# Redesigning a nanobody against a dynein light chain

The target was a dynein light chain from Spirotrichea: MSSSDEEVKEIPLPKNRIRFSDMPKHFQDKAIRLIESASQKHKLDKDLATDIKLTLDKDPILADECGGWHVIVGKSFASAITYQTKAVLFFDLLEGTNKTFLIFKTQ

The starting binder was a nanobody of 119 residues: QVQLQESGGGLVQSGGSLRLSCAASRNISRFYLMGWYRQAPGNQRELVASILSSGSTDYVDSVKGRFTISRDIAENTVYLQMNSLNPEDTAVYYCKGFLRKGDTDEGYWGKGTQVTVSS

Computed backbone of the complex, before any changes:
């Protein structure tokens, strides 16, 4: 297995519930997988939010030249924001600690 | 070393069709995601269509029903069939592939192929 890392298998999408998203589906799914992976590494929401932002801003598929990602994480929050089209995802991760995430870009 | 090479661009009349090809130097089943992007003068590159290693496809709204992304694993090639072309589709089209490297992905761009749709 480790001697051949050349084949890529699609990682199952973690259990989630989309509250709102206008992202292309494959980009949305990529973001959810990255967020789940980061959630395994951090106990504090502030550290989790920071890691997610840095990860999204570096990702070859999700990063672009227009601007960085903004990240909010918690169990219960409300928001009113203006955001860049095709760059918002608001969802619940239904695994682990069952947190809610809002990621978006602004101009 | 990964290399992607697009072909099939050209000049076409409005309402016409073109098929773009993206030949990869490595087995395309190794790419987590492959996609077609386009860039018109003065604009950012934008996603047009994408295909996962599983075969799952996705499209931006402006091309749904007109464009089809597909692949031929045996030929190491990803295709974009473009039908019902209009002048707004004029752009340089790029193939992009994403390989998983450890805990991260690496993106590789092709050099692009010009598509020009005349009215």
């Amino acid at each position: 297995m480790s001697s051949s890392d050349e084949e890529v298998k699609e990682i199952p999408l973690p259990k989630n519930r989309i509250r709102f998203s206008d992202m292309p589906k494959h980009f949305q799914d990529k973001a959810i997988r990255l967020i789940e992976s980061a959630s395994q590494k951090h106990k504090l929401d502030k550290d989790l939010a920071t890691d997610i932002k840095l990860t999204l801003d570096k990702d070859p598929i999700l990063a672009d030249e227009c601007g960085g990602w903004h990240v909010i994480v918690g169990k219960s929050f409300a928001s009113a924001i203006t955001y860049q089209t095709k760059a918002v995802l608001f969802f619940d991760l239904l695994e682990g600690t069952n947190k809610t995430f809002l990621i978006f870009k602004t101009q | 070393q990964v290399q992607l090479q697009e072909s099939g661009g050209g000049l076409v009349q409005s309402g016409g069709s073109l098929r773009l090809s993206c030949a990869a130097s490595r087995n395309i089943s190794r790419f987590y995601l492959m996609g077609w992007y386009r860039q018109a003068p003065g604009n950012q590159r934008e996603l047009v269509a994408s295909i996962l290693s599983s075969g799952s496809t996705d499209y931006v709204d402006s091309v749904k029903g007109r464009f089809t992304i597909s692949r031929d694993i045996a030929e190491n090639t990803v295709y974009l069939q473009m039908n019902s072309l209009n002048p707004e589709d004029t752009a340089v089209y790029y193939c992009k592939g994403f390989l998983r490297k450890g805990d991260t992905d690496e993106g590789y761009w092709g050099k692009g192929t010009q598509v020009t749709v005349s009215s």

The site took in the target's acidic N-terminal stretch (including E6, V8 and E10), a patch running from P24 through H26 and F27 to K30, and the region around P60, I61 and D64. At the start, the nanobody's CDR1 reached toward the N-terminal stretch, CDR2 gathered around H26, and CDR3 met K30, P60 and I61.

All structures and binding changes here were predicted by computer, with nothing measured at the bench. A script chose the swaps, always in the nanobody, and each design was made from and compared with the incumbent, the best so far. Numbering is sequential along each chain rather than following an antibody scheme.

## 1. Positions 33 and 98

The swaps were L to A at position 33 in CDR1 and F to Y at position 98 in CDR3. L33 lay against target H26, and F98 against target P60 and I61.

The design scored below the starting nanobody, and its placement was uncertain. Alanine may have left a gap where leucine had been, though the two swaps were not tested separately.

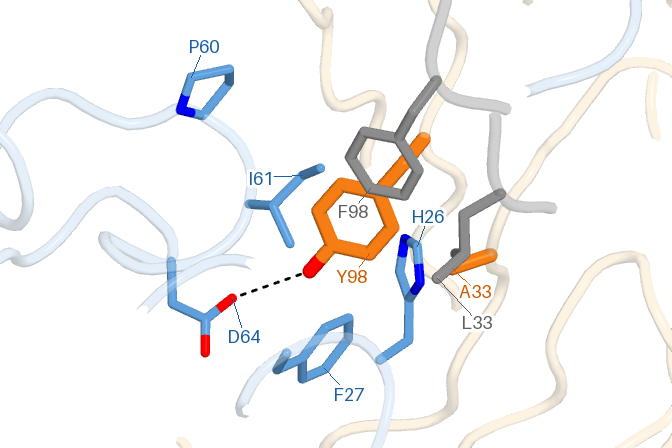
Positions 33 (L to A) and 98 (F to Y) near target H26, F27 and I61, with old side chains gray, new ones orange and target residues blue. The close-ups each come from a single predicted structure, whose polar contacts are dashed; the text follows the consensus of the predictions, so the two can differ.

## 2. Positions 50 and 105

Next came S to Y at position 50 in CDR2 and D to S at position 105 in CDR3. S50 hydrogen-bonded to target H26. D105 formed a salt bridge with target K30 but also sat near the like-charged D59.

This was a poorer predicted binder, with no reliable pose. Tyrosine may have been too bulky beside H26, and serine could not supply the salt bridge.

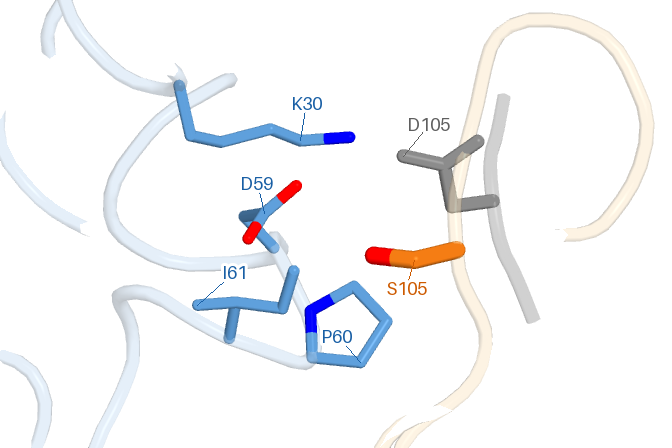
D to S at position 105, beside target K30 and D59.

## 3. Positions 52 and 105

L to V at position 52 shortened a CDR2 side chain resting on target H26, while D to N at position 105 neutralized the partner of target K30.

The pair scored below the incumbent and could not be placed reliably. Shorter reach, lost charge or both could have been responsible.

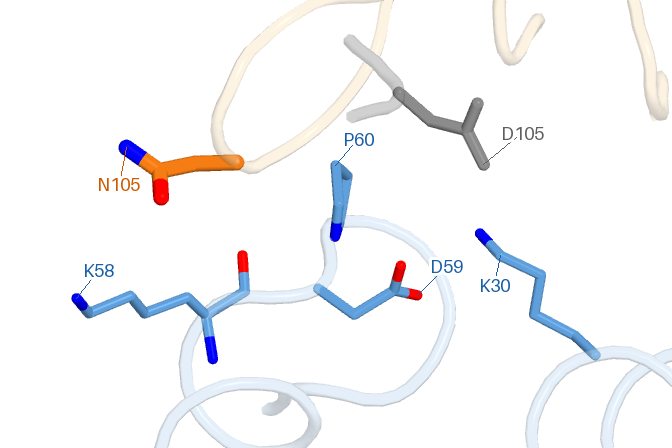
D to N at position 105, overlaid on the earlier pose near target K30 and D59.

## 4. Positions 29, 52 and 54

This design combined S to T at position 29 in CDR1 with L to P at position 52 and S to R at position 54 in CDR2. S29 grazed target V8, L52 touched target H26, and S54 hydrogen-bonded to target E10.

The incumbent scored above it, and no clear pose emerged. Arginine could in principle pair with E10, but proline may have distorted the loop.

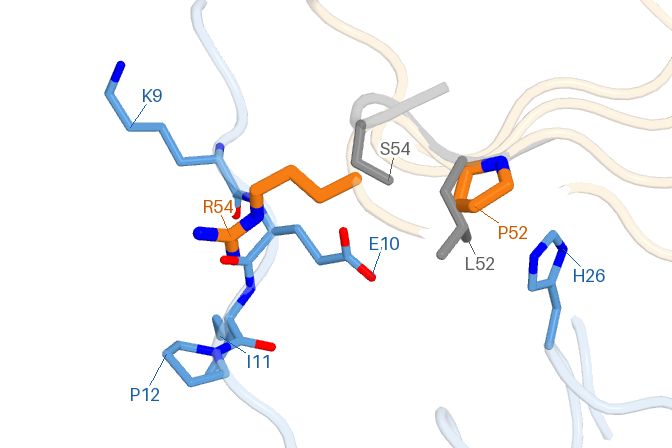
Positions 52 (L to P) and 54 (S to R), overlaid on the earlier pose near target E10 and H26.

## 5. Positions 54 and 105

S to V at position 54 removed the hydroxyl bonded to target E10. It came with D to N at position 105, opposite target K30.

The result was a poorer predicted binder of uncertain orientation. Two polar interactions were probably compromised at once.

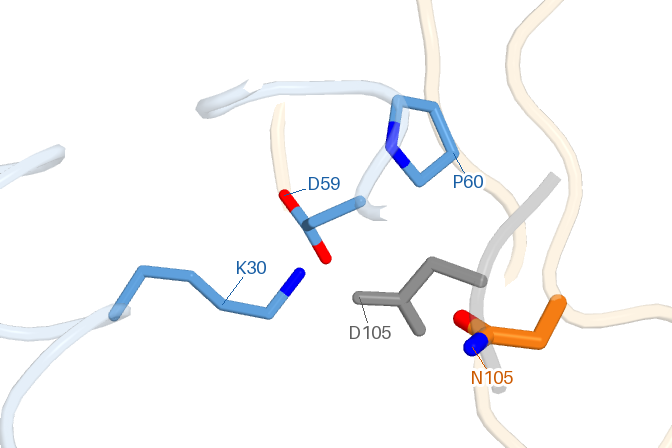
D to N at position 105, overlaid on the earlier pose beside target K30, D59 and P60.

## 6. Positions 98 and 105

Both swaps fell in CDR3: F to Y at position 98, which touched target P60 and I61, and D to W at position 105, the salt-bridge partner of target K30.

The design scored above the starting nanobody and became the incumbent. The pose shifted: Y98 kept contact with target I61 and hydrogen-bonded to D64, while W105 lay against V8 and I61. The nanobody's L33 gained contact with target F27. Covering nonpolar surface and removing a charge near target D59 may have outweighed the lost salt bridge. Since Y98 also appeared in design 1, it was no guarantee of improvement by itself.

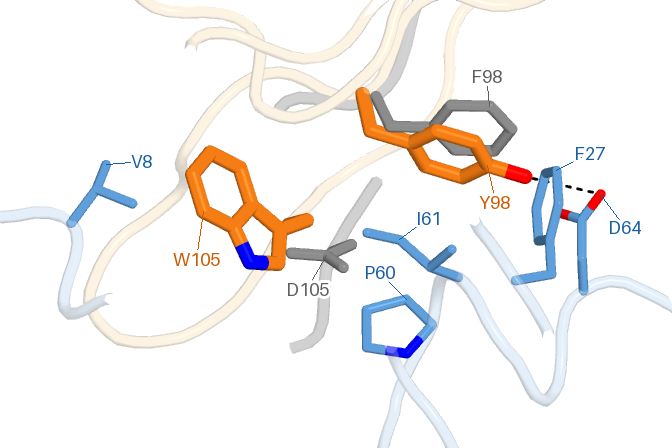
Positions 98 (F to Y) and 105 (D to W) near target V8, I61 and D64, with the old binder overlaid on the new pose.

## 7. Positions 100 and 102

R to P at position 100 and G to P at position 102 put two prolines into CDR3. R100 brushed target S4, D5 and E6, and G102 had no lasting contact.

This was a much poorer predicted binder, without a dependable pose. With so little direct contact at stake, a change in loop shape seemed the likelier cause.

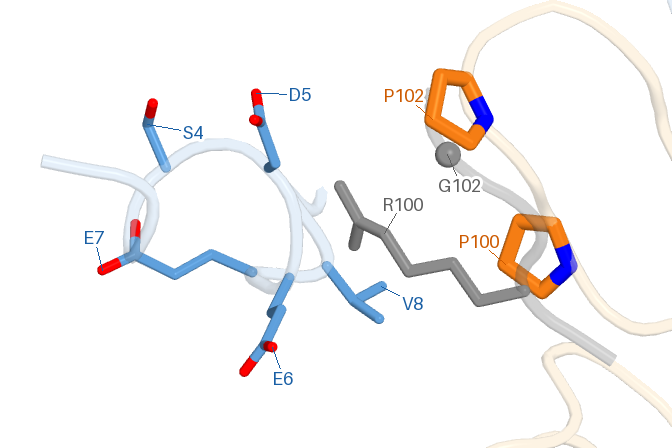
Positions 100 (R to P) and 102 (G to P), overlaid on the earlier pose near target D5 and E6.

## 8. Positions 32 and 51

The swaps were Y to L at position 32 in CDR1, whose ring now lay against target K30 and I61, and I to V at position 51 in CDR2, which only skimmed target H26.

The design scored far below the incumbent, and its position was unresolved. Losing the broad ring was the more plausible cause, although neither swap was isolated.

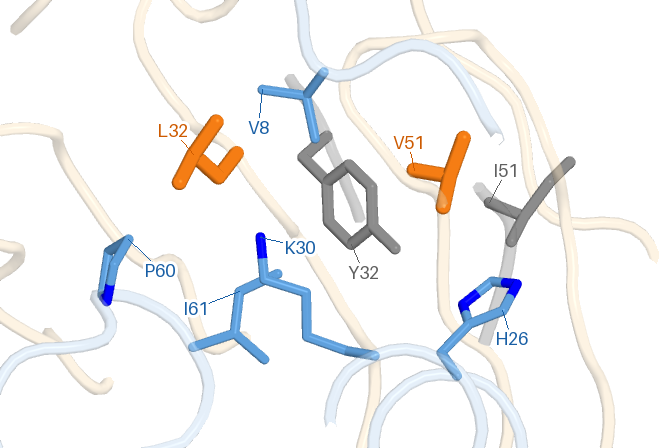
Positions 32 (Y to L) and 51 (I to V), with target H26, K30 and I61.

## 9. Positions 98, 100 and 102

CDR3 received Y to P at position 98, R to T at position 100 and G to K at position 102. Y98 engaged target I61 and D64, R100 grazed the target's N-terminal stretch, and G102 made no regular contact.

It was a far poorer predicted binder and could not be placed with confidence. Proline offered neither an aromatic face nor a hydroxyl, and may also have bent the loop.

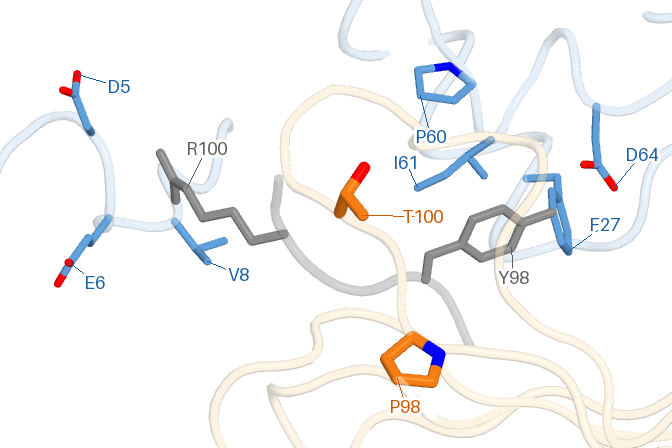
Positions 98 (Y to P) and 100 (R to T), overlaid on the earlier pose near target E6, I61 and D64.

## 10. Positions 101 and 105

K to R at position 101 changed a CDR3 residue with no persistent contact. W to Y at position 105 shrank the ring touching target V8 and I61.

This design scored above the incumbent and replaced it. Y105 retained I61, R101 still had no steady partner, and the nanobody's S54 gained packing against target E10. The smaller ring may have fitted more comfortably, but the contacts did not clearly explain the gain.

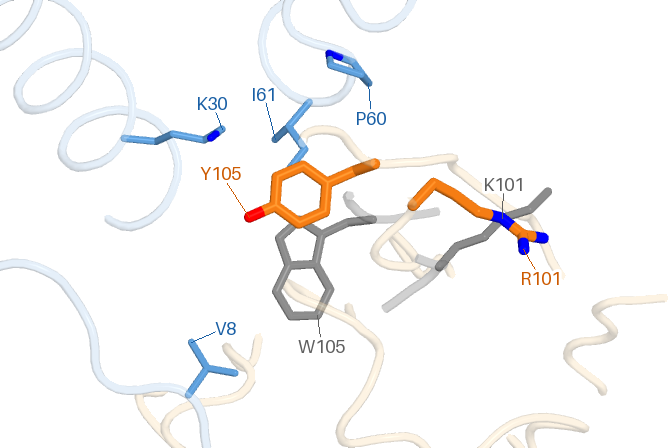
Positions 101 (K to R) and 105 (W to Y), with target V8, K30 and I61.

## 11. Positions 29, 51 and 105

The swaps were S to D at position 29, I to R at position 51 and Y to M at position 105. S29 lightly touched target D5 and E6, I51 skimmed target H26, and Y105 rested on target I61.

A poorer predicted binder resulted. M105 reached both P60 and I61, and R51 remained marginal. D29 sat near target E7, so repulsion between the two acids may have contributed.

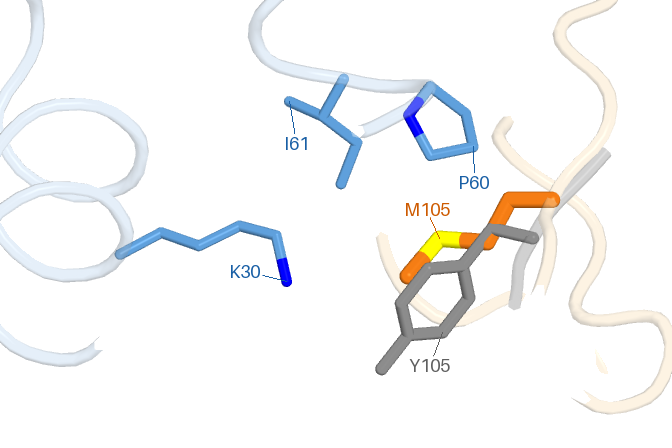
Y to M at position 105, beside target K30, P60 and I61.

## 12. Positions 52, 55 and 105

L to F at position 52 and G to D at position 55 altered CDR2, alongside Y to W at position 105. L52 touched target E10 and H26, G55 had no steady contact, and Y105 met target I61.

The design scored far below the incumbent, with no trustworthy pose. Tryptophan had been accommodated in design 6, so suspicion fell mainly on crowding at 52 or the loss of flexible glycine at 55.

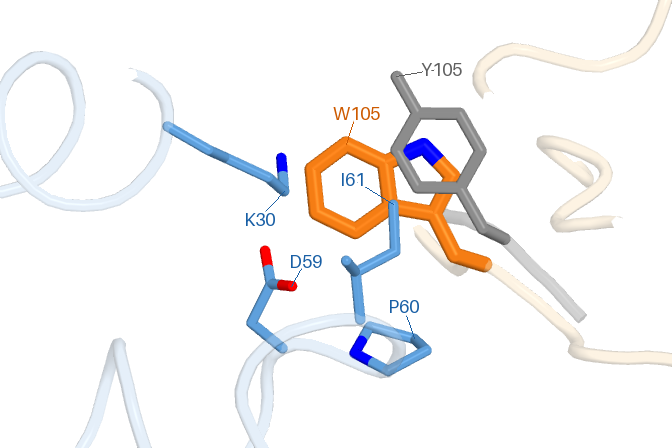
Y to W at position 105, overlaid on the earlier pose near target K30, P60 and I61.

## 13. Positions 29 and 33

CDR1 took S to Y at position 29, at the fringe of target D5 and E6, and L to R at position 33, which lay against target F27.

This much poorer predicted binder had no well-defined placement. A long, charged arginine probably suited the nonpolar contact badly, though the added tyrosine could also have mattered.

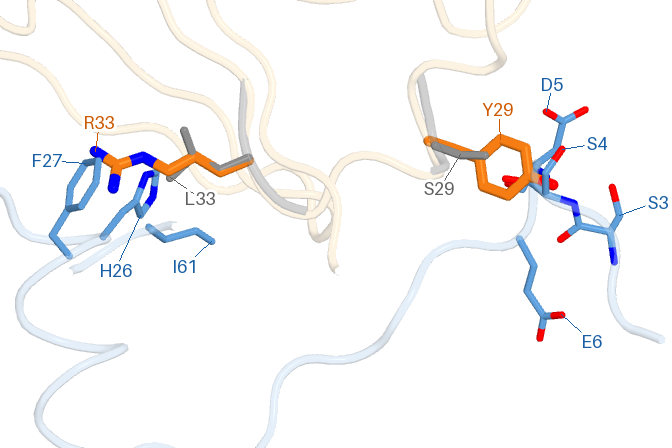
Positions 29 (S to Y) and 33 (L to R), overlaid on the earlier pose near target E6 and F27.

## 14. Positions 52 and 53

Here the swaps were L to R at position 52, against target E10 and H26, and S to L at position 53, just within reach of target V8.

The incumbent scored far above this design, whose pose was uncertain. Every replacement of L52 had now accompanied a loss, suggesting a snug fit for leucine, although other swaps were always present.

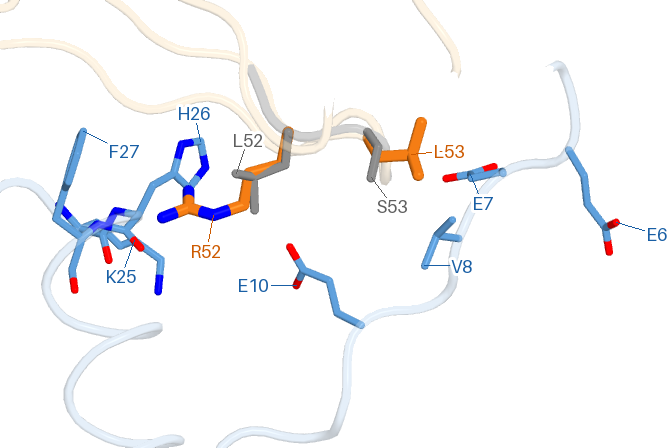
Positions 52 (L to R) and 53 (S to L), overlaid on the earlier pose near target V8, E10 and H26.

## 15. Positions 32, 98 and 100

This design carried Y to H at position 32, Y to L at position 98 and R to N at position 100. Both tyrosines touched target I61, Y32 also met K30, and R100 now lay against target V8.

It scored far below the incumbent and found no convincing pose. Replacing both tyrosines probably thinned the cover over I61.

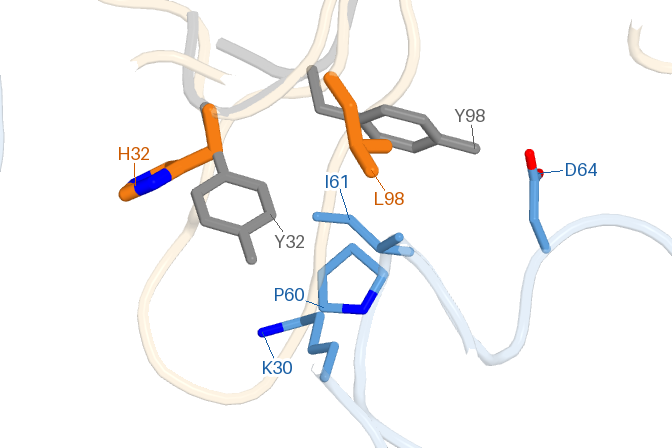
Positions 32 (Y to H) and 98 (Y to L), overlaid on the earlier pose near target K30 and I61.

## 16. Positions 53 and 104

S to N at position 53 in CDR2 was paired with T to G at position 104 in CDR3. The old residues only brushed target V8 and P60, respectively.

The design was a far poorer predicted binder. Yet N53 now sat against V8 and the nanobody's Y98 gained P60, while G104 had no lasting contact. These contacts did not explain the drop, though glycine may have loosened CDR3.

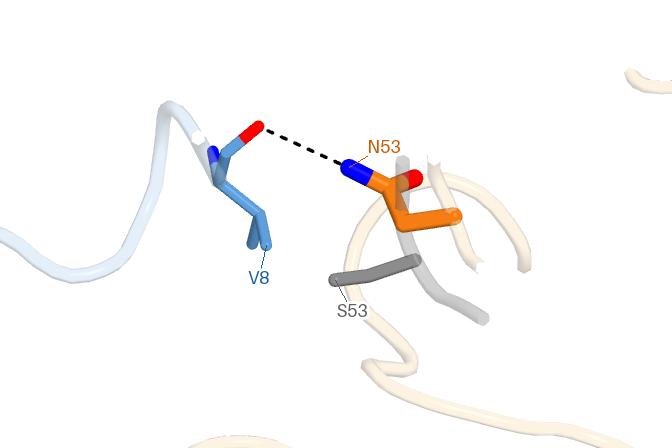
S to N at position 53, beside target V8.

## 17. Positions 29, 54 and 56

The swaps were S to L at position 29, S to Y at position 54 and S to H at position 56. S29 grazed target D5 and E6, S54 touched target E10, and S56 made both backbone and side-chain hydrogen bonds with target H26.

It scored far below the incumbent, with no reliable placement. Two rings in place of small CDR2 serines may have crowded the H26 contact.

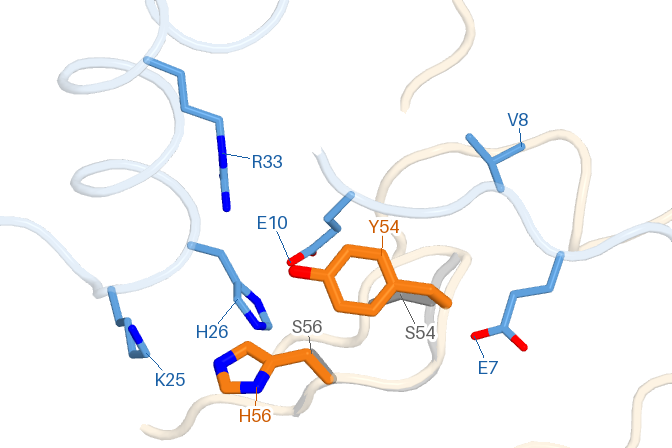
Positions 54 (S to Y) and 56 (S to H), overlaid on the earlier pose near target E10 and H26.

## 18. Positions 28, 29 and 99

I to V at position 28 and S to L at position 29 in CDR1 came with L to E at position 99 in CDR3. Only S29 touched the target, lightly, at D5 and E6.

This was a better predicted binder and became the incumbent. L29 lay against target E6, perhaps using the nonpolar part of that side chain, and the nanobody's Y105 gained target P60. V28 and E99 made no steady contacts, but indirect effects remained possible. The presence of L29 here suggested that the CDR2 swaps had caused the loss in design 17.

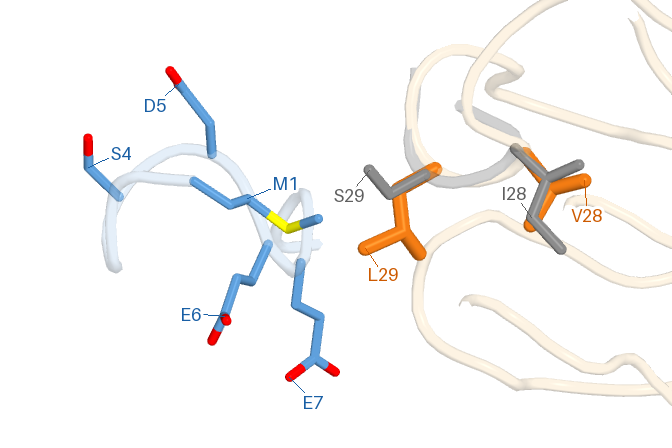
Positions 28 (I to V) and 29 (S to L), near target D5, E6 and E7.

## What the predictions favored

Design 18 was the best overall: QVQLQESGGGLVQSGGSLRLSCAASRNVLRFYLMGWYRQAPGNQRELVASILSSGSTDYVDSVKGRFTISRDIAENTVYLQMNSLNPEDTAVYYCKGYERRGDTYEGYWGKGTQVTVSS

It carried V28, L29, Y98, E99, R101 and Y105 and scored far above the starting nanobody, although its predicted interface was only moderately confident.

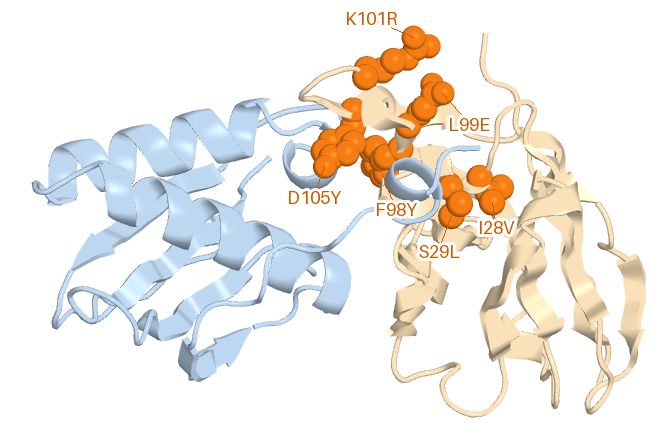
The final complex, with the target pale blue, the binder pale orange and side chains that differ from the start as orange spheres.

The predictions favored aromatic cover over target I61, supplied by the nanobody's Y32, Y98 and Y105. Y32 and Y105 also lay against target K30, and the nanobody's K96 formed a salt bridge with target D64.

Around target H26, the favored arrangement was small hydrogen-bonding serines at 50 and 56, leucine at 52, and aspartate at 58, which also bonded to the backbone of target K25. The nanobody's L33 and framework L47 gave target F27 nonpolar partners. At the edge, its L29 met target E6 and S53 met V8.

Because swaps always came in groups, the warnings remained inferences. The predictions argued against bulkier CDR2 side chains, prolines in CDR2 or CDR3, replacing L33 or L52, stripping the rings from 32 and 98, and placing an acid at 29 beside the target's acidic N-terminal stretch.